Side-chain replacements in a nanobody against a VOC domain-containing protein

The nanobody covers a surface made largely of loops, bordered by helices, on a VOC domain-containing protein from a Vulcanimicrobiota bacterium. The loops present prolines, glycines and exposed backbone, and the helices add charged and hydrophobic side chains. Nothing here is measured: all structures and outcomes are computed predictions.

Target sequence: MSKFTTIMLVCSDLERSREFYRDVLDLKVKSSDDRSIDFDLGNGTSLGIHRRTEILAVRPGSLQLGFSVDNVDEFVADARNRGVPIFQDPYDEGAGRIAIVGDPDGYPVQVVSNFKKRR

Starting nanobody sequence: QVQLQESGGGLVQAGGSLRLSCAASGTTDPINMMGWYRQAPGKEREFVAAIFSGGNEVYADSVKGRFTISRDNAKNTVYLQMNSLKPEDTAVYYCAVNVLIGRAYRAEMYWGQGTQVTVSS

Predicted structure:
Amino acid sequence: MSKFTTIMLVCSDLERSREFYRDVLDLKVKSSDDRSIDFDLGNGTSLGIHRRTEILAVRPGSLQLGFSVDNVDEFVADARNRGVPIFQDPYDEGAGRIAIVGDPDGYPVQVVSNFKKRR
Amino acid sequence: QVQLQESGGGLVQAGGSLRLSCAASGTTDPINMMGWYRQAPGKEREFVAAIFSGGNEVYADSVKGRFTISRDNAKNTVYLQMNSLKPEDTAVYYCAVNVLIGRAYRAEMYWGQGTQVTVSS
């Protein structure tokens, strides 16, 4: 039986991507070497960032990451203050609030929260 | 201080084309992203397109297939080729440049003065 454990993005500058996912998305580095970084996503899963090679290309338009955040408007305000490109300002869709920002290579990163659930 | 010089706006009939350009100067820091946002009267500024230093291009859904972004790194200049223009493309178009300035992912976003694009029916 297969289990999902890792998704990998290819980046053009490993250190710039490290800073974005660590400092903007507050992800914890699990491991790294000169070719790649793994960020811990919990429950045995990780986000991998791998440097570009002849075979592995940077392709932002073919993948979109999604993260749940506590407050989308606050996340976007902080991202804007850091100079992160905003591709889609916060808006309501169904039971959630959504925005899209760009990582250092232009990978779209969706952030979402659900304002309509209460417990 | 980064300076942005925009040009290429104007009045065009629906179905027509315009090419915007924006040259950046006044920085030795790496320019990571060059792109375009637009703002129509009474609306919020919205993303149009961007090109990143690695050559990767990103487009808003509303312009995909009609607009093409490109970059001349030697001149620090970004271009937006706008084809098949529609009246809803009418807006002030702002050049935007993202400059990496520090650690812990610090960048600054610089904005041009804007250039009017008007598409008549």

Residues are numbered sequentially along each chain, without an antibody numbering scheme. At the start, the binder's CDR3 lies against target Arg16 to Val24 and Arg82 to Pro85, while CDR2 meets Val58, Pro60, Pro85, Phe87 and Pro104 to Gly106. CDR1 and the framework also touch the target's loops. Each mutant is made from, and compared with, the best design so far, called the working design.

Tyr105Val is predicted to render the binder far less potent at binding the target. In CDR3, the tyrosine rests against target Glu19, Phe20, Val24, Val84 and Pro104. The mutant cannot be placed reliably, probably because valine is too short to span this largely hydrophobic patch.

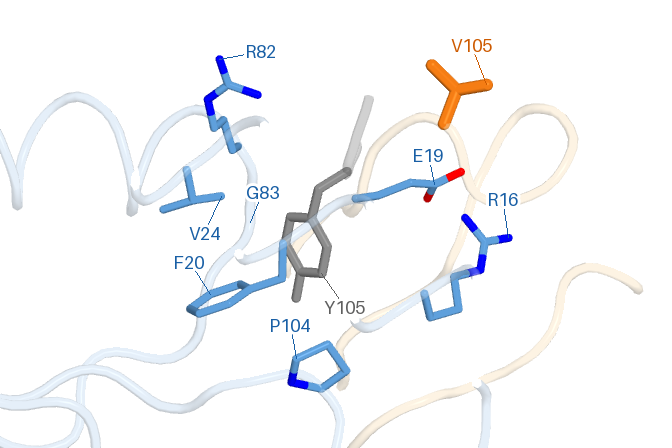
Tyr105Val overlaid on the working design's pose, with the old side chain gray, the new one orange and target residues, including Phe20, Val24 and Pro104, blue. Each close-up shows one of several predicted models, with close polar atoms joined by dashes; the description keeps to bonds found in a majority of the models.

For Ala104Gly, the computed result is much weaker binding. This CDR3 alanine hydrogen bonds to target Arg82 through its backbone. Glycine could make the same bond, yet no dependable pose emerges; its greater flexibility may unsettle the loop.

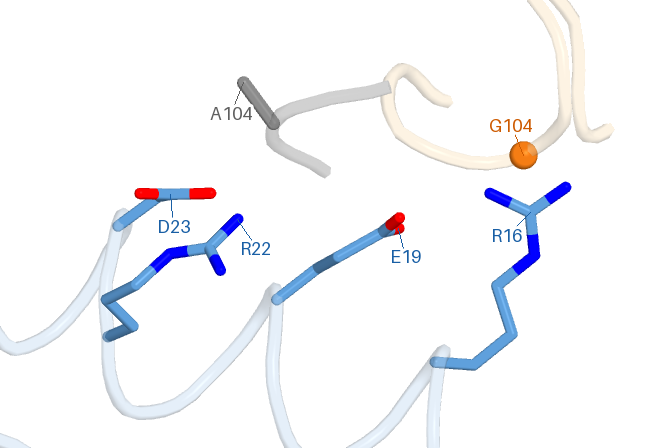
Ala104Gly overlaid on the working design's pose, near target Glu19, Arg22 and Asp23.

If Tyr105Ala is engineered into the binder, the target is expected to find it a far looser partner. Alanine removes the ring that bridges the target's helical and loop residues, and the binding mode becomes uncertain. As with valine, a small hydrophobic group appears insufficient.

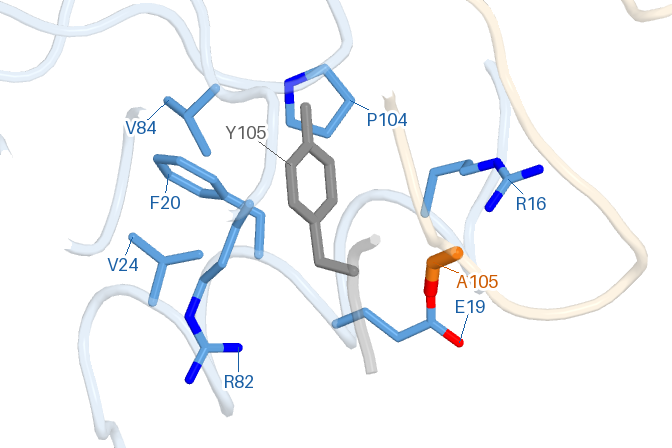
Tyr105Ala among target Glu19, Phe20, Val24, Val84 and Pro104.

If Asn98Tyr is introduced, predicted binding weakens sharply. The CDR3 asparagine hydrogen bonds to the backbone of target Gly83, whereas the mutant has no well-defined pose. A bulky, rigid ring may not fit where the amide approaches the target's main chain.

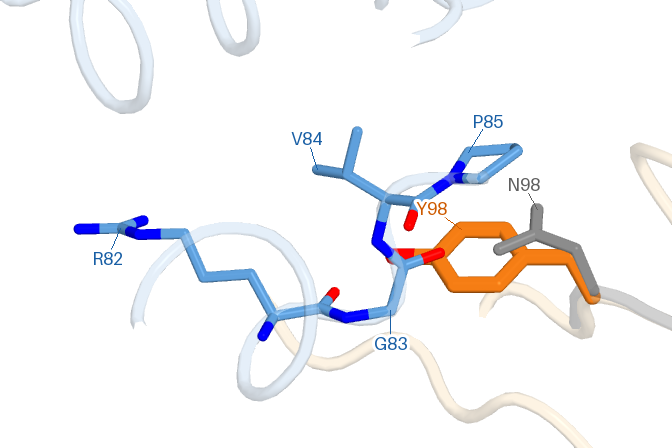
Asn98Tyr superposed on the working design, beside target Arg82 to Pro85.

If Asn56Thr is made, the binder is predicted to bind far worse. In CDR2, Asn56 lies against target Val58 and Pro60 and hydrogen bonds to the Asp105 backbone. The mutant's placement is unreliable, perhaps because the shorter, branched threonine cannot serve both roles.

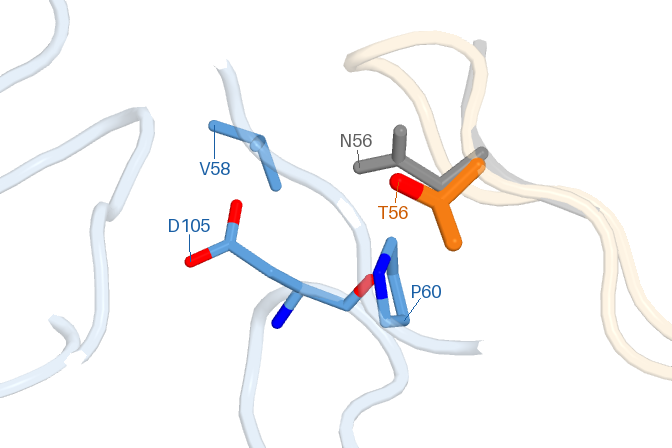
Asn56Thr superposed on the working design, with target Val58, Pro60 and Asp105.

Asn98Glu renders the binder far less potent in predicted binding, and no convincing pose remains. Unlike asparagine, charged glutamate cannot donate a hydrogen bond. It would probably leave an unpaired carboxylate facing the backbone carbonyl of target Gly83.

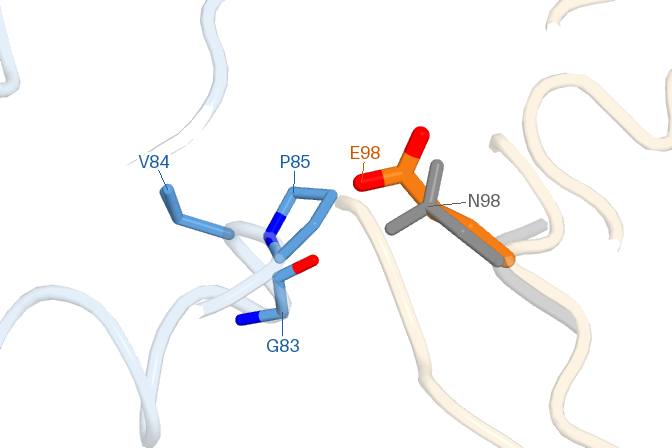
Asn98Glu overlaid on the working design's pose, beside target Gly83, Val84 and Pro85.

For Gly102Leu, the computation gives much weaker binding. This CDR3 glycine only grazes target Glu19, so lost contacts do not explain why the mutant lacks a settled pose. The loop may need glycine's small size or conformational freedom.

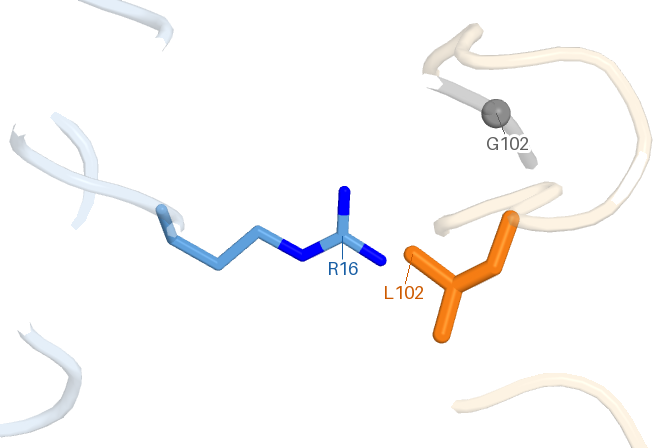
Gly102Leu superposed on the working design, near target Arg16.

If Asn98Gln is engineered into the binder, the target is expected to find it a tighter partner. Glutamine keeps the hydrogen bond to the target Gly83 backbone and also reaches Pro85. Elsewhere, the binder's Tyr105 gains a backbone hydrogen bond to target Glu19, its Met109 shifts from Pro85 to Gly83, and its Phe52 loses contact with Pro85. Given the tyrosine and glutamate results, extra length seems useful when the amide is retained. This mutant becomes the working design.

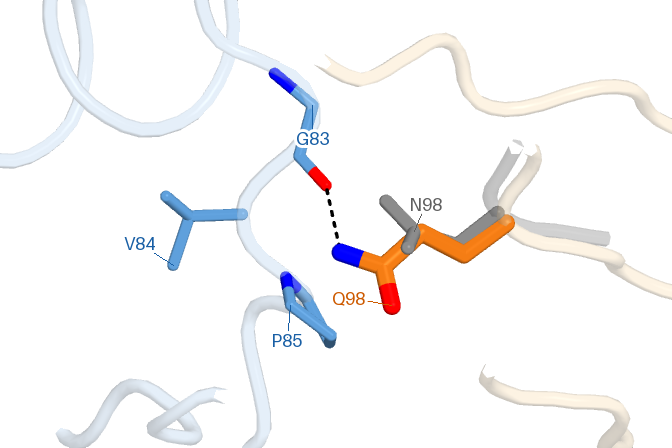
Asn98Gln beside target Gly83, Val84 and Pro85.

If Leu100Phe is introduced, predicted binding improves. Both side chains at this CDR3 position lie against target Arg16, so no new partner accounts for the gain. A flat aromatic ring may suit arginine better, possibly through a cation–π interaction. The working design now carries Asn98Gln/Leu100Phe.

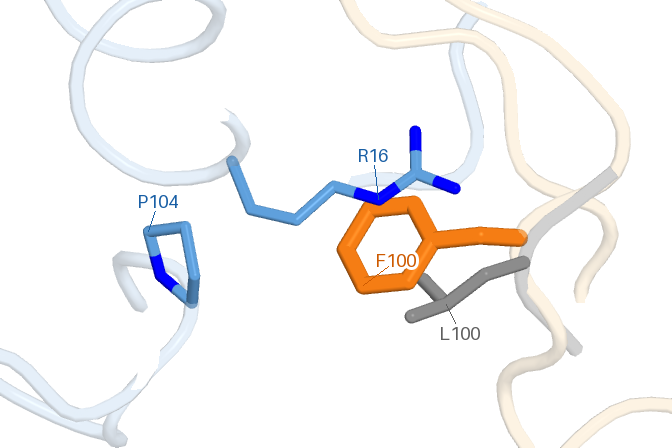
Leu100Phe with target Arg16 and Pro104.

If Tyr105Asn is made, the modelled binder binds far worse. Asparagine still touches target Glu19, but the backbone hydrogen bond to it disappears, as do the contacts with Phe20, Val24, Val84 and Pro104. Binder Ala104 and Ala107 also lose their hydrogen bonds to target Arg82, and binder Val58 leaves target Gly106. The tyrosine thus appears to support the interface beyond its own patch.

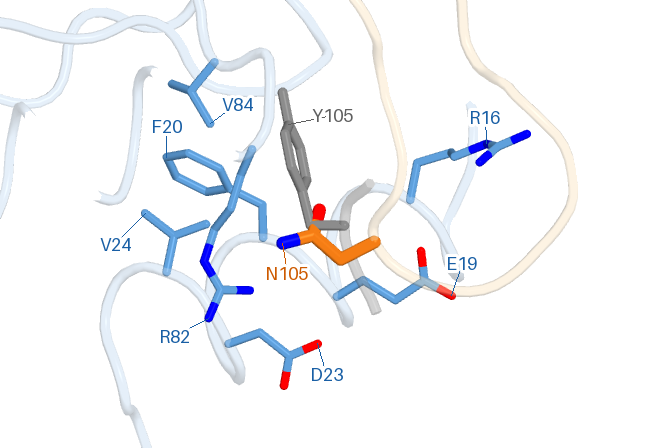
Tyr105Asn among target Glu19, Phe20, Val24, Arg82 and Val84.

Ala104His is predicted to render the binder neither appreciably more nor less potent at binding. The backbone hydrogen bond to target Arg82 persists, consistent with the outcome, although binder Glu44 now lies near the like-charged target Asp89. The working design keeps alanine.

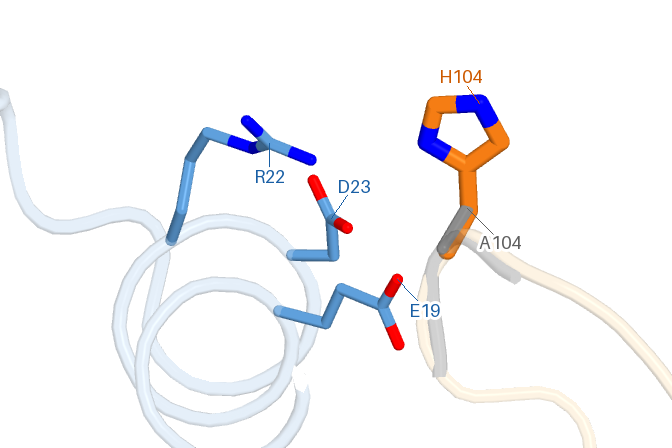
Ala104His near target Glu19, Arg22 and Asp23.

For Phe52Asn, computed binding is much weaker. The CDR2 phenylalanine covers target Pro85, Phe87 and Pro104 to Gly106, whereas the mutant cannot be positioned with confidence. A small polar amide is probably a poor substitute for a ring lying across two target loops.

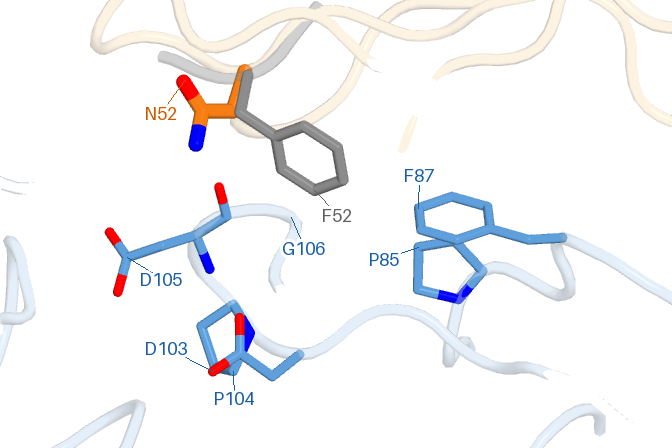
Phe52Asn superposed on the working design, with target Pro85, Phe87 and Asp103 to Gly106.

If Ala104Trp is engineered into the binder, the target is expected to find it a much looser partner. The backbone hydrogen bond to target Arg82 is lost, and tryptophan merely brushes Glu19 and Arg22. Since histidine is tolerated, the larger indole may exceed the available room and displace the loop.

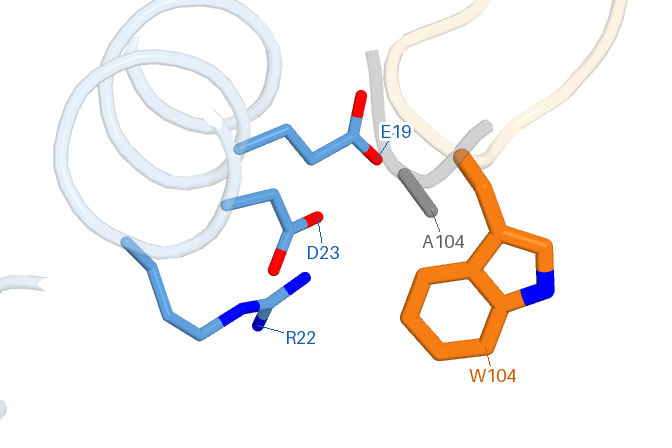
Ala104Trp near target Glu19, Arg22 and Asp23.

If Met109Ala is introduced, predicted binding weakens. The CDR3 methionine rests on target Gly83, while alanine makes no consistent contact with the target. The longer side chain evidently supplies useful reach, and the working design retains it.

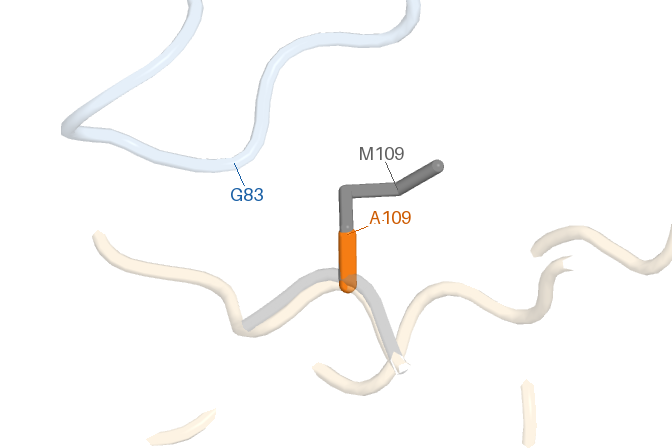
Met109Ala beside target Gly83.

If Ala107Asp is made, the binder is predicted to bind far worse. This CDR3 alanine sits against target Gly83 and forms a hydrogen bond with Arg82, main chain to main chain. The mutant has no reliable pose, suggesting that so close an approach leaves little room or water for a carboxylate.

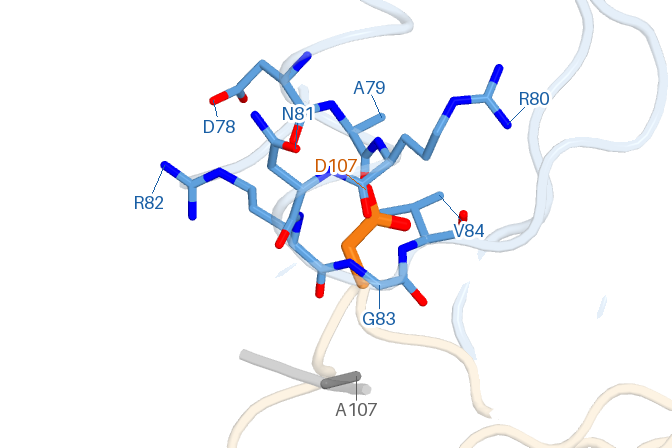
Ala107Asp overlaid on the working design's pose, along target Asp78 to Val84.

Arg103His leaves the binder about equally potent in predicted binding. The CDR3 arginine only skims target Glu15, Arg16 and Glu19, whereas histidine hydrogen bonds to Glu19. The new bond may simply offset a lost attraction between arginine and the nearby glutamates. The replacement is not carried forward.

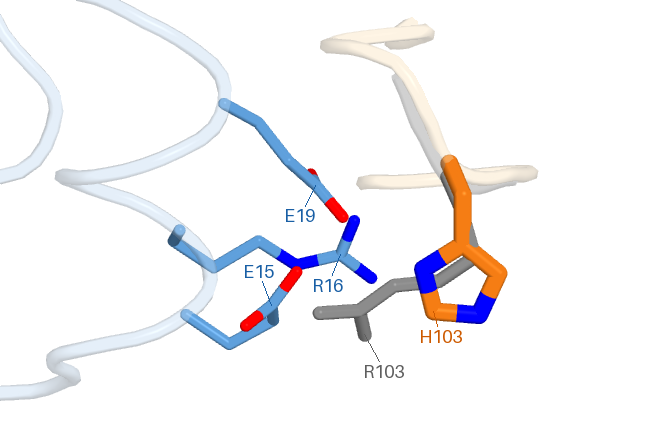
Arg103His with target Glu15, Arg16 and Glu19.

The best design overall is Asn98Gln/Leu100Phe, which is predicted to bind far better than the starting nanobody. In its confidently modelled interface, binder Phe52 again touches target Pro85, and the backbone of binder Gly102 hydrogen bonds to target Arg16.

Final nanobody sequence: QVQLQESGGGLVQAGGSLRLSCAASGTTDPINMMGWYRQAPGKEREFVAAIFSGGNEVYADSVKGRFTISRDNAKNTVYLQMNSLKPEDTAVYYCAVQVFIGRAYRAEMYWGQGTQVTVSS

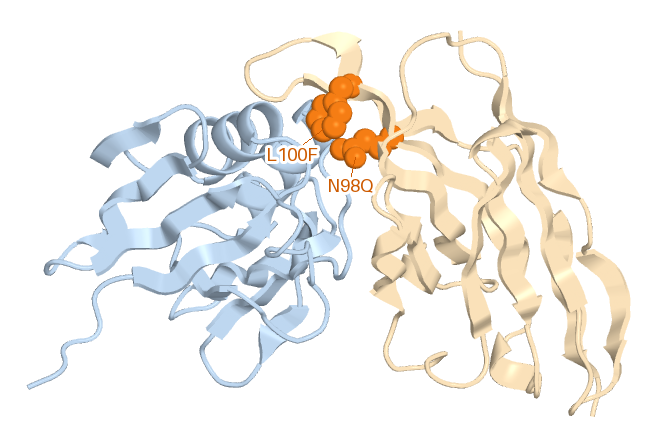
The final complex, with the target pale blue, the binder pale orange and the Asn98Gln/Leu100Phe side chains as orange spheres.

Against this target, the predictions favor aromatic side chains at three binder positions: Tyr105 on the hydrophobic patch around target Phe20 and Val24, Phe52 across the loops bearing Phe87 and Pro104, and Phe100 against Arg16. They favor neutral amides facing the target's backbone, with binder Gln98 at Gly83 and binder Asn56 at Asp105, and a long side chain such as methionine at position 109. Binder Asn32, Met33, Tyr37, Phe47 and Val58 also contact the target, but their preferences are untested.

The predictions also favor preserving the CDR3 backbone contacts with target Arg16 and Arg82, with glycine at binder position 102, alanine or histidine at 104, and alanine at 107; position 103 accepts arginine or histidine. They disfavor small replacements for the rings at 52 and 105, acidic residues at 98 and 107, tyrosine at 98, threonine at 56, leucine at 102, alanine at 109, and either glycine or tryptophan at 104.